Q: The target is a type II toxin-antitoxin system RelE/ParE family toxin from Sphingobacteriaceae: MNHILRYSPDAETDLDEIDEYYTDISSSVVKNFFKEFFETIAFIEQDPKLFQVRYRGIRIAPMYRYPYGIHYIHNQNSITILRVLHTKRYFK

The starting nanobody, numbered sequentially along its chain, is: QVQLVESGGGSVQAGGSLRLSCAASGTIRSIALMGWFRQAPGKEREGVAALSLYIDSTYYADSVKGRFTVSLDNAKNTVYLQMNSLKPEDTALYYCAAFPSSTSGPLDEEYAAYWGQGTQVTVSA

A: All structures and outcomes here are computed predictions, not measurements.

Q: What does the first trial, Arg29Leu/Ser30Met/Ser104Tyr, do to the nanobody?

A: It is predicted to weaken binding. In CDR1, Leu29 keeps contact with target Phe34 but cannot form arginine's salt bridge to target Asp19. Met30 reaches target Glu12 and CDR3's Tyr104 hydrogen-bonds to target His3, apparently without compensating.

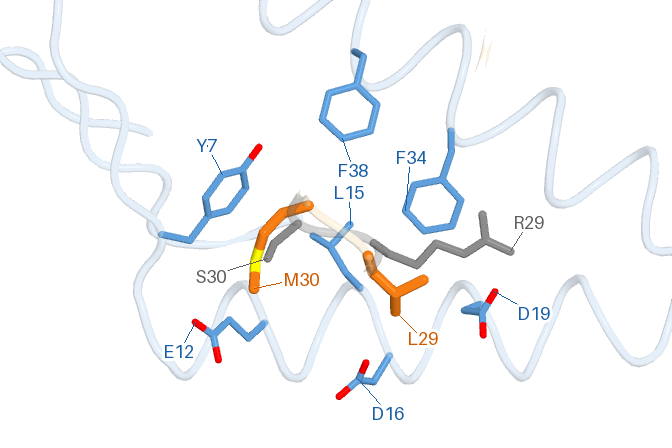
Arg29Leu/Ser30Met near target Tyr7, Asp19 and Phe34, with old side chains gray, new ones orange and target residues blue. Dashes in these pictures mark polar contacts in a single prediction; a bond that most other predictions lack is treated as absent in the text.

Q: And Tyr54Gly/Thr103Tyr/Ser104Ile?

A: Predicted affinity decreases sharply, and the nanobody cannot be placed reliably. The swaps remove CDR2's ring from target Phe34 and Phe38 and replace small CDR3 hydrogen-bonders to target Glu45. Either change could matter.

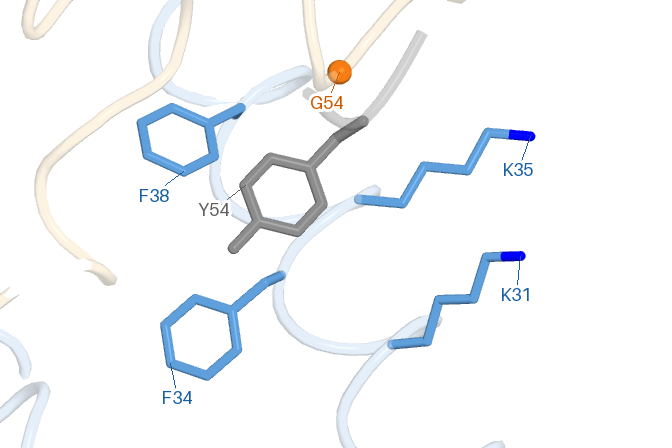
Tyr54Gly overlaid on the earlier pose, near target Phe34 and Phe38.

Q: How does Thr27Phe/Gly105Gln fare?

A: It ranks far lower. CDR1's new ring extends from target Glu12 to Leu15 and Asp16, but the binder's Gln1 and Thr103 lose hydrogen bonds, and Gln105 finds no lasting partner. The added bulk may shift the fit.

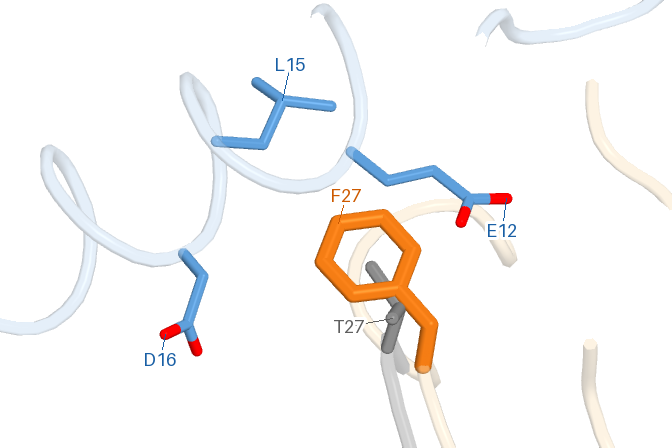
Thr27Phe near target Glu12, Leu15 and Asp16.

Q: What about Tyr54Trp/Tyr111His?

A: The pair comes out behind in the prediction. Trp54 keeps both target phenylalanines and adds target Lys31. In CDR3, His111 hydrogen-bonds to the backbone of target His3 but gives up tyrosine's packing on His3 and Ile4, a possible cost.

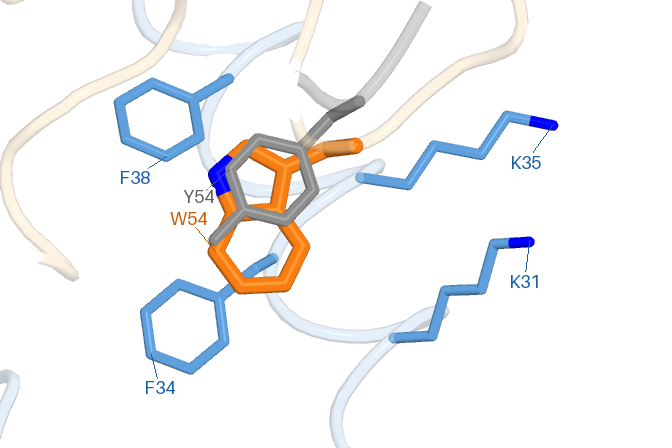
Tyr54Trp near target Lys31, Phe34 and Phe38.

Q: And Arg29Leu/Ser30Val/Glu110Gly?

A: This is predicted to diminish binding. Val30 stays against target Tyr7, but the salt bridge to target Asp19 goes, and CDR3 positions 110 and 111 both leave target Ile4.

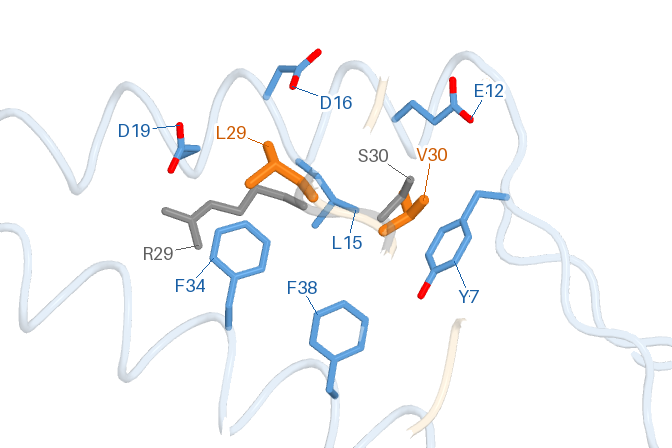
Arg29Leu/Ser30Val near target Tyr7, Asp19 and Phe34.

Q: What happens with Arg29Leu/Tyr54Phe/Tyr114Thr?

A: It ranks lower. Phe54 preserves tyrosine's aromatic contacts, so likelier causes are the missing salt bridge to target Asp19 and CDR3's Thr114 losing tyrosine's hydrogen bond to target Glu12.

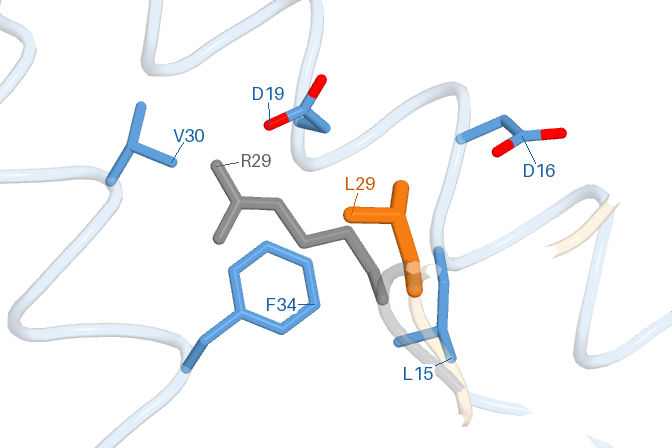
Arg29Leu near target Leu15, Asp19 and Phe34.

Q: And Thr103Ser/Glu110Lys, both in CDR3?

A: Predicted affinity increases, making this the incumbent. Ser103 keeps the hydroxyl that bonds to target Glu45, and Lys110 rests against target Ile4 as glutamate did. These unchanged contacts do not explain the gain.

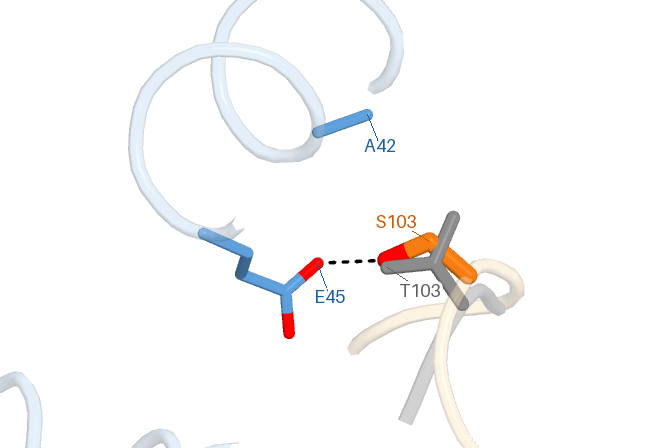
Thr103Ser near target Ala42 and Glu45.

Q: From there, what does Thr27Val/Tyr54Glu/Ser101Glu do?

A: It is predicted to weaken binding greatly, leaving no dependable binding mode. Glu54 brings charge to an aromatic patch, while CDR3's Glu101 replaces a hydrogen bond to target Glu45 with probable repulsion.

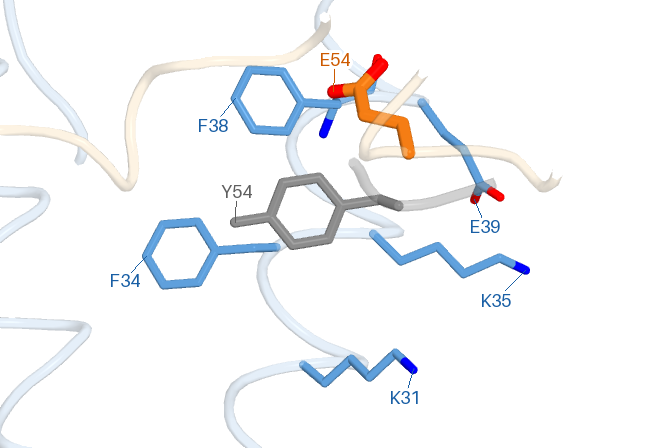
Tyr54Glu overlaid on the earlier pose, near target Phe34, Lys35 and Phe38.

Q: And Thr27Val/Tyr54Ala?

A: It comes out behind the incumbent in the prediction. Val27 still meets target Glu12 and adds Asp16. Where Tyr54 spans target Phe34, Lys35 and Phe38, alanine reaches only Phe38, suggesting that this spot needs a broad side chain.

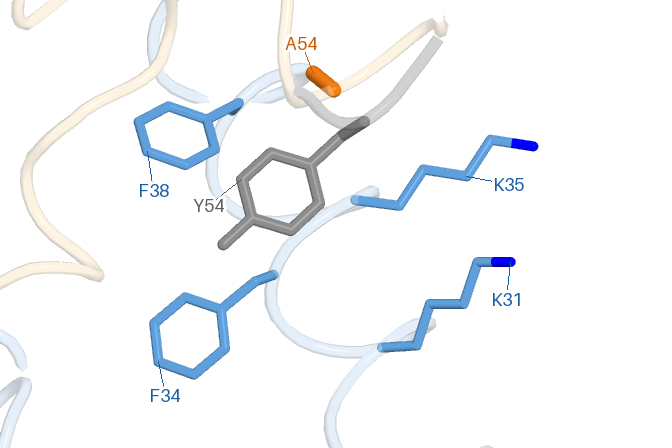
Tyr54Ala near target Phe34, Lys35 and Phe38.

Q: What about Ile31Lys/Tyr54Arg/Ser103Gln?

A: It ranks much lower, and its placement is uncertain. CDR1's Ile31 grazes target Phe38 and Tyr54 lies against it, so positive charges at both may suit that greasy surface poorly. Gln103 also lengthens a partner of target Glu45.

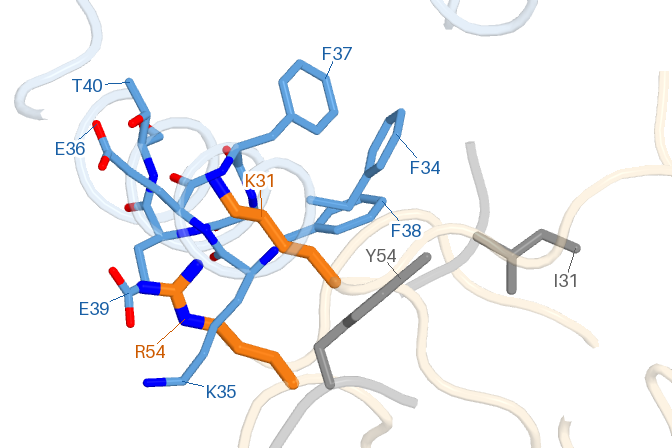
Ile31Lys/Tyr54Arg overlaid on the earlier pose, near target Phe34, Lys35 and Phe38.

Q: How does Leu33Ala/Ser57Asn/Ser102Pro do?

A: It is predicted to boost binding and becomes the incumbent. Ser102 has no stable contact, whereas proline nestles against target Phe38, Ile41 and Ala42 and may stiffen CDR3. That plausibly outweighs some lost contacts with target residues 2 to 4. Positions 33 in CDR1 and 57 in CDR2 remain without steady target contacts, but could contribute indirectly.

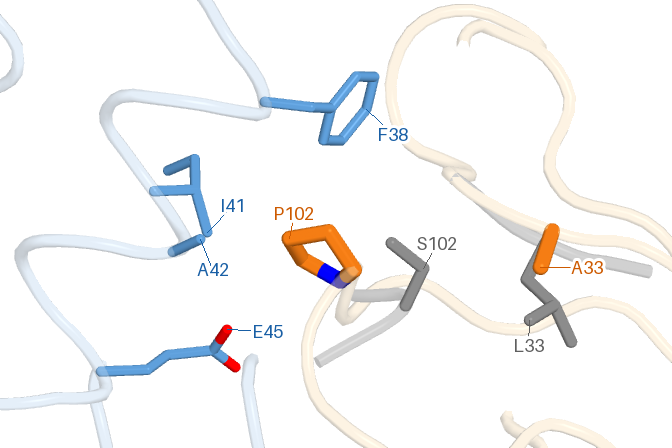
Leu33Ala/Ser102Pro with target Phe38, Ile41 and Ala42.

Q: And Ser101Asn/Tyr111Phe on that design?

A: Predicted affinity decreases steeply. Asn101 keeps the bond to target Glu45 and adds bonds to the backbone of target His3 and Leu5, while Phe111 retains tyrosine's packing. The contacts leave this drop unexplained.

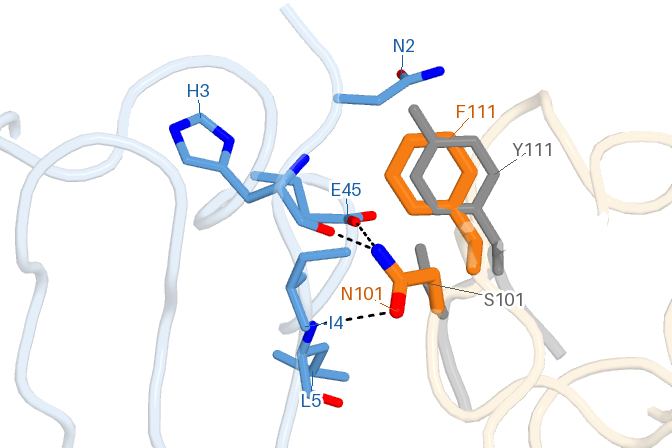
Ser101Asn/Tyr111Phe near target His3, Ile4, Leu5 and Glu45.

Q: What about Arg29Glu/Tyr54His/Ser103Pro?

A: It comes out far behind in the prediction, with no trustworthy docking. Glu29 would set like charge against target Asp19, His54 shrinks the ring, and Pro103 cannot donate a hydrogen bond to target Glu45.

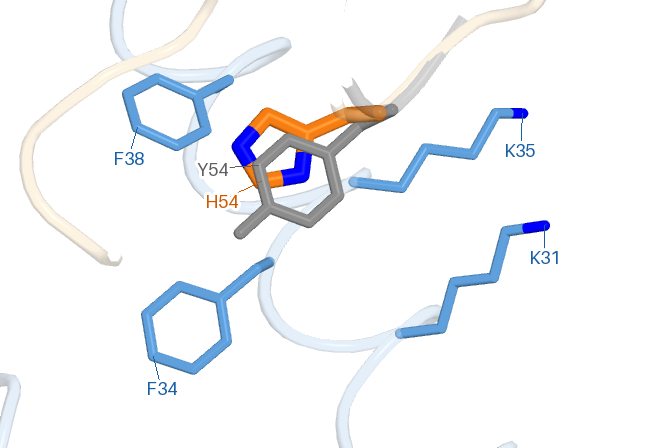
Tyr54His overlaid on the earlier pose, near target Phe34, Lys35 and Phe38.

Q: And Arg29Ile/Tyr111Asn?

A: This is predicted to diminish binding greatly. Ile29 gains target Leu15 but forfeits the salt bridge. Asn111 only brushes target Asn2, where tyrosine lies against Asn2 and Ile4. Both ends of the interface probably suffer.

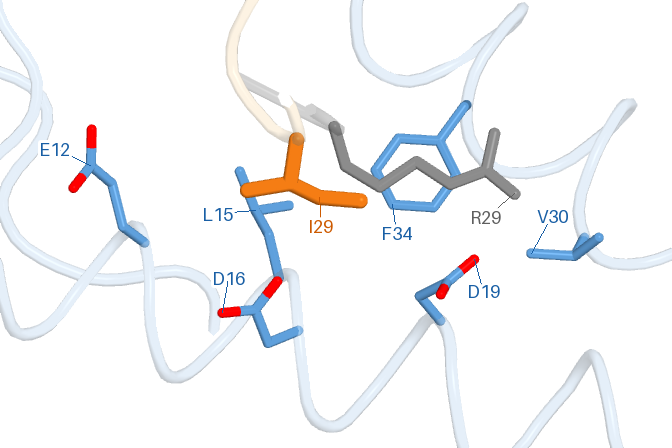
Arg29Ile near target Leu15, Asp19 and Phe34.

Q: What does Ser30Tyr/Tyr114Arg do?

A: It ranks far lower. Arg114 forms a salt bridge with target Glu12, but Tyr30 leaves target Tyr7 for Leu15 and Phe34. The binder's Tyr54 loses target Phe34 and Lys35, perhaps displaced by the new ring.

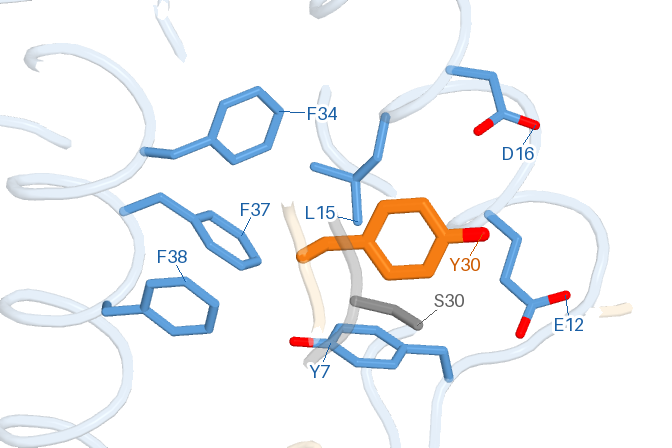
Ser30Tyr near target Tyr7, Leu15 and Phe34.

Q: And Ser101Lys/Ser104Gln?

A: Predicted affinity decreases sharply, and no reliable arrangement emerges. Lysine could in principle pair with target Glu45, but may not fit where Ser101 sits against target Leu5. Ser104 only skims target Asn2 and His3.

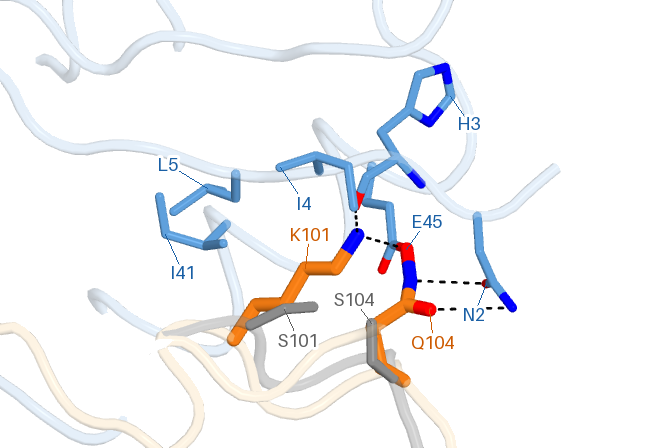
Ser101Lys/Ser104Gln near target Asn2, His3, Leu5 and Glu45.

Q: How about Tyr54Ile/Pro102Thr/Ser103Thr?

A: It is predicted to weaken binding. Thr103 keeps the bond to target Glu45, but Ile54 retains only target Phe38 and Thr102 loses proline's packing altogether. Reduced hydrophobic coverage is the likely cost.

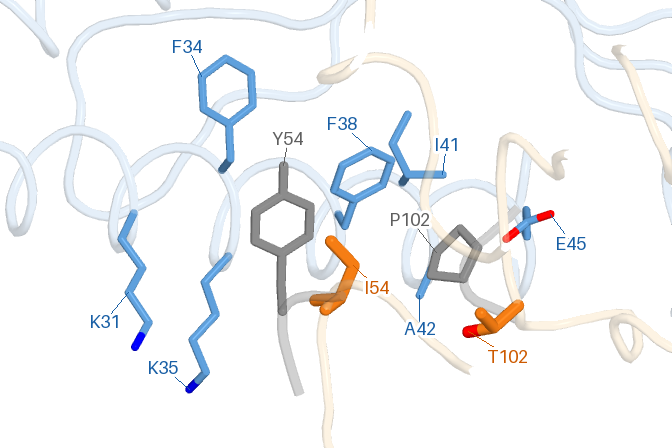
Tyr54Ile/Pro102Thr near target Phe34, Phe38, Ile41 and Ala42.

Q: And Ala32Ser/Tyr54His?

A: It ranks lower. CDR1's Ser32 and His54 both still touch target Phe38, but histidine misses target Phe34 and Lys35. Smaller or more polar groups seem to serve this patch less well.

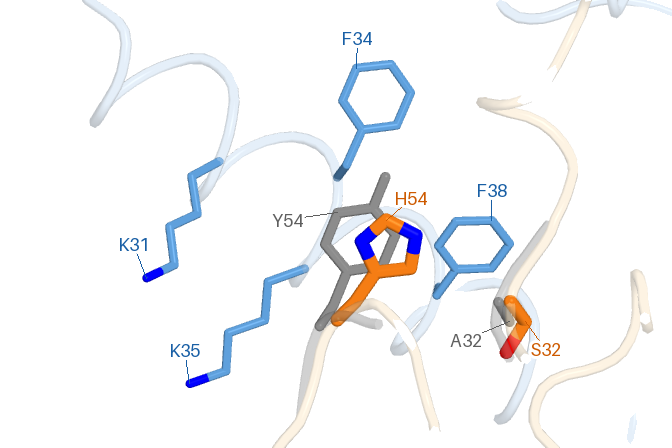
Ala32Ser/Tyr54His near target Phe34, Lys35 and Phe38.

Q: What does Ser52Arg/Pro100Leu do?

A: It is predicted to strengthen binding and becomes the incumbent. In CDR3, Pro100 only grazes target Leu5 and Tyr7, whereas the longer leucine settles against both. This may explain the gain despite lost packing by binder residues 101, 103 and 111. CDR2's position 52 has no steady target contact either way, though an indirect role remains possible.

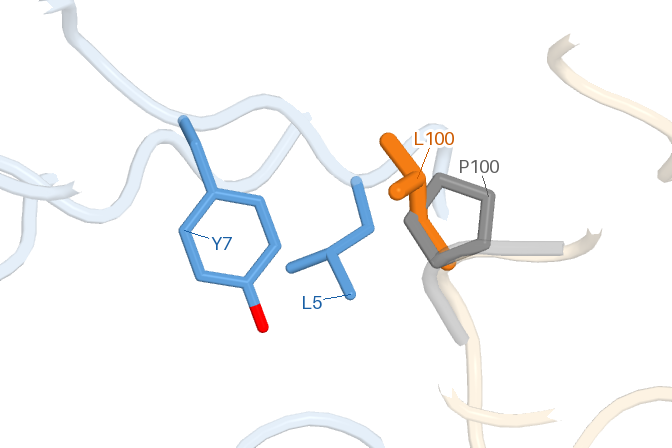
Pro100Leu near target Leu5 and Tyr7.

Q: Which design is best overall?

A: The one carrying Leu33Ala/Ser52Arg/Ser57Asn/Pro100Leu/Ser102Pro/Thr103Ser/Glu110Lys. It ranks far higher than the start, with a confidently predicted interface: QVQLVESGGGSVQAGGSLRLSCAASGTIRSIAAMGWFRQAPGKEREGVAALRLYIDNTYYADSVKGRFTVSLDNAKNTVYLQMNSLKPEDTALYYCAAFLSPSSGPLDEKYAAYWGQGTQVTVSA

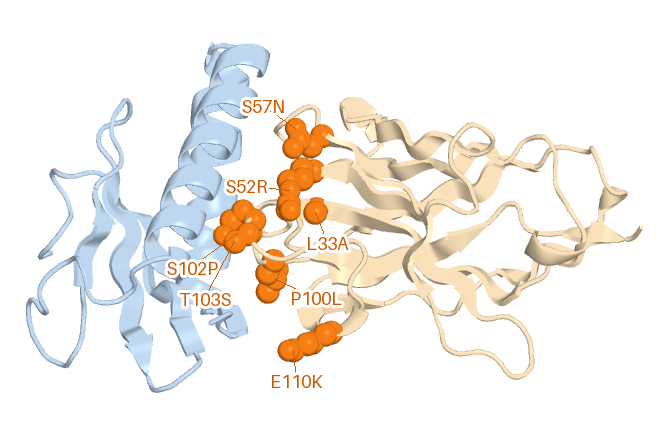
The final complex, with the target pale blue, the binder pale orange and side chains that differ from the start as orange spheres.

Q: What does this target want from a binder?

A: The predictions favor hydrophobic coverage with polar contacts around it. On the target's helices, binder Tyr54 spans Phe34, Lys35 and Phe38, supported by Ala32 and Ile55, while Pro102 covers Phe38, Ile41 and Ala42. On the target's strand, Leu5 and Tyr7 take the binder's aliphatic Leu100, with small Ser30 also against Tyr7.

The target's acids are met by binder Arg29 at Asp19 and by small hydroxyl side chains: Thr27 at Glu12, and Ser101 and Ser103 at Glu45.

The predictions disfavor removing Arg29, putting small or charged residues at 54, and adding bulk at 27, 30 or 101. Every variant replacing Tyr54 or Tyr111 also ranks lower. Since swaps always come in groups, these preferences are inferences, and extra contacts alone do not ensure better predicted binding.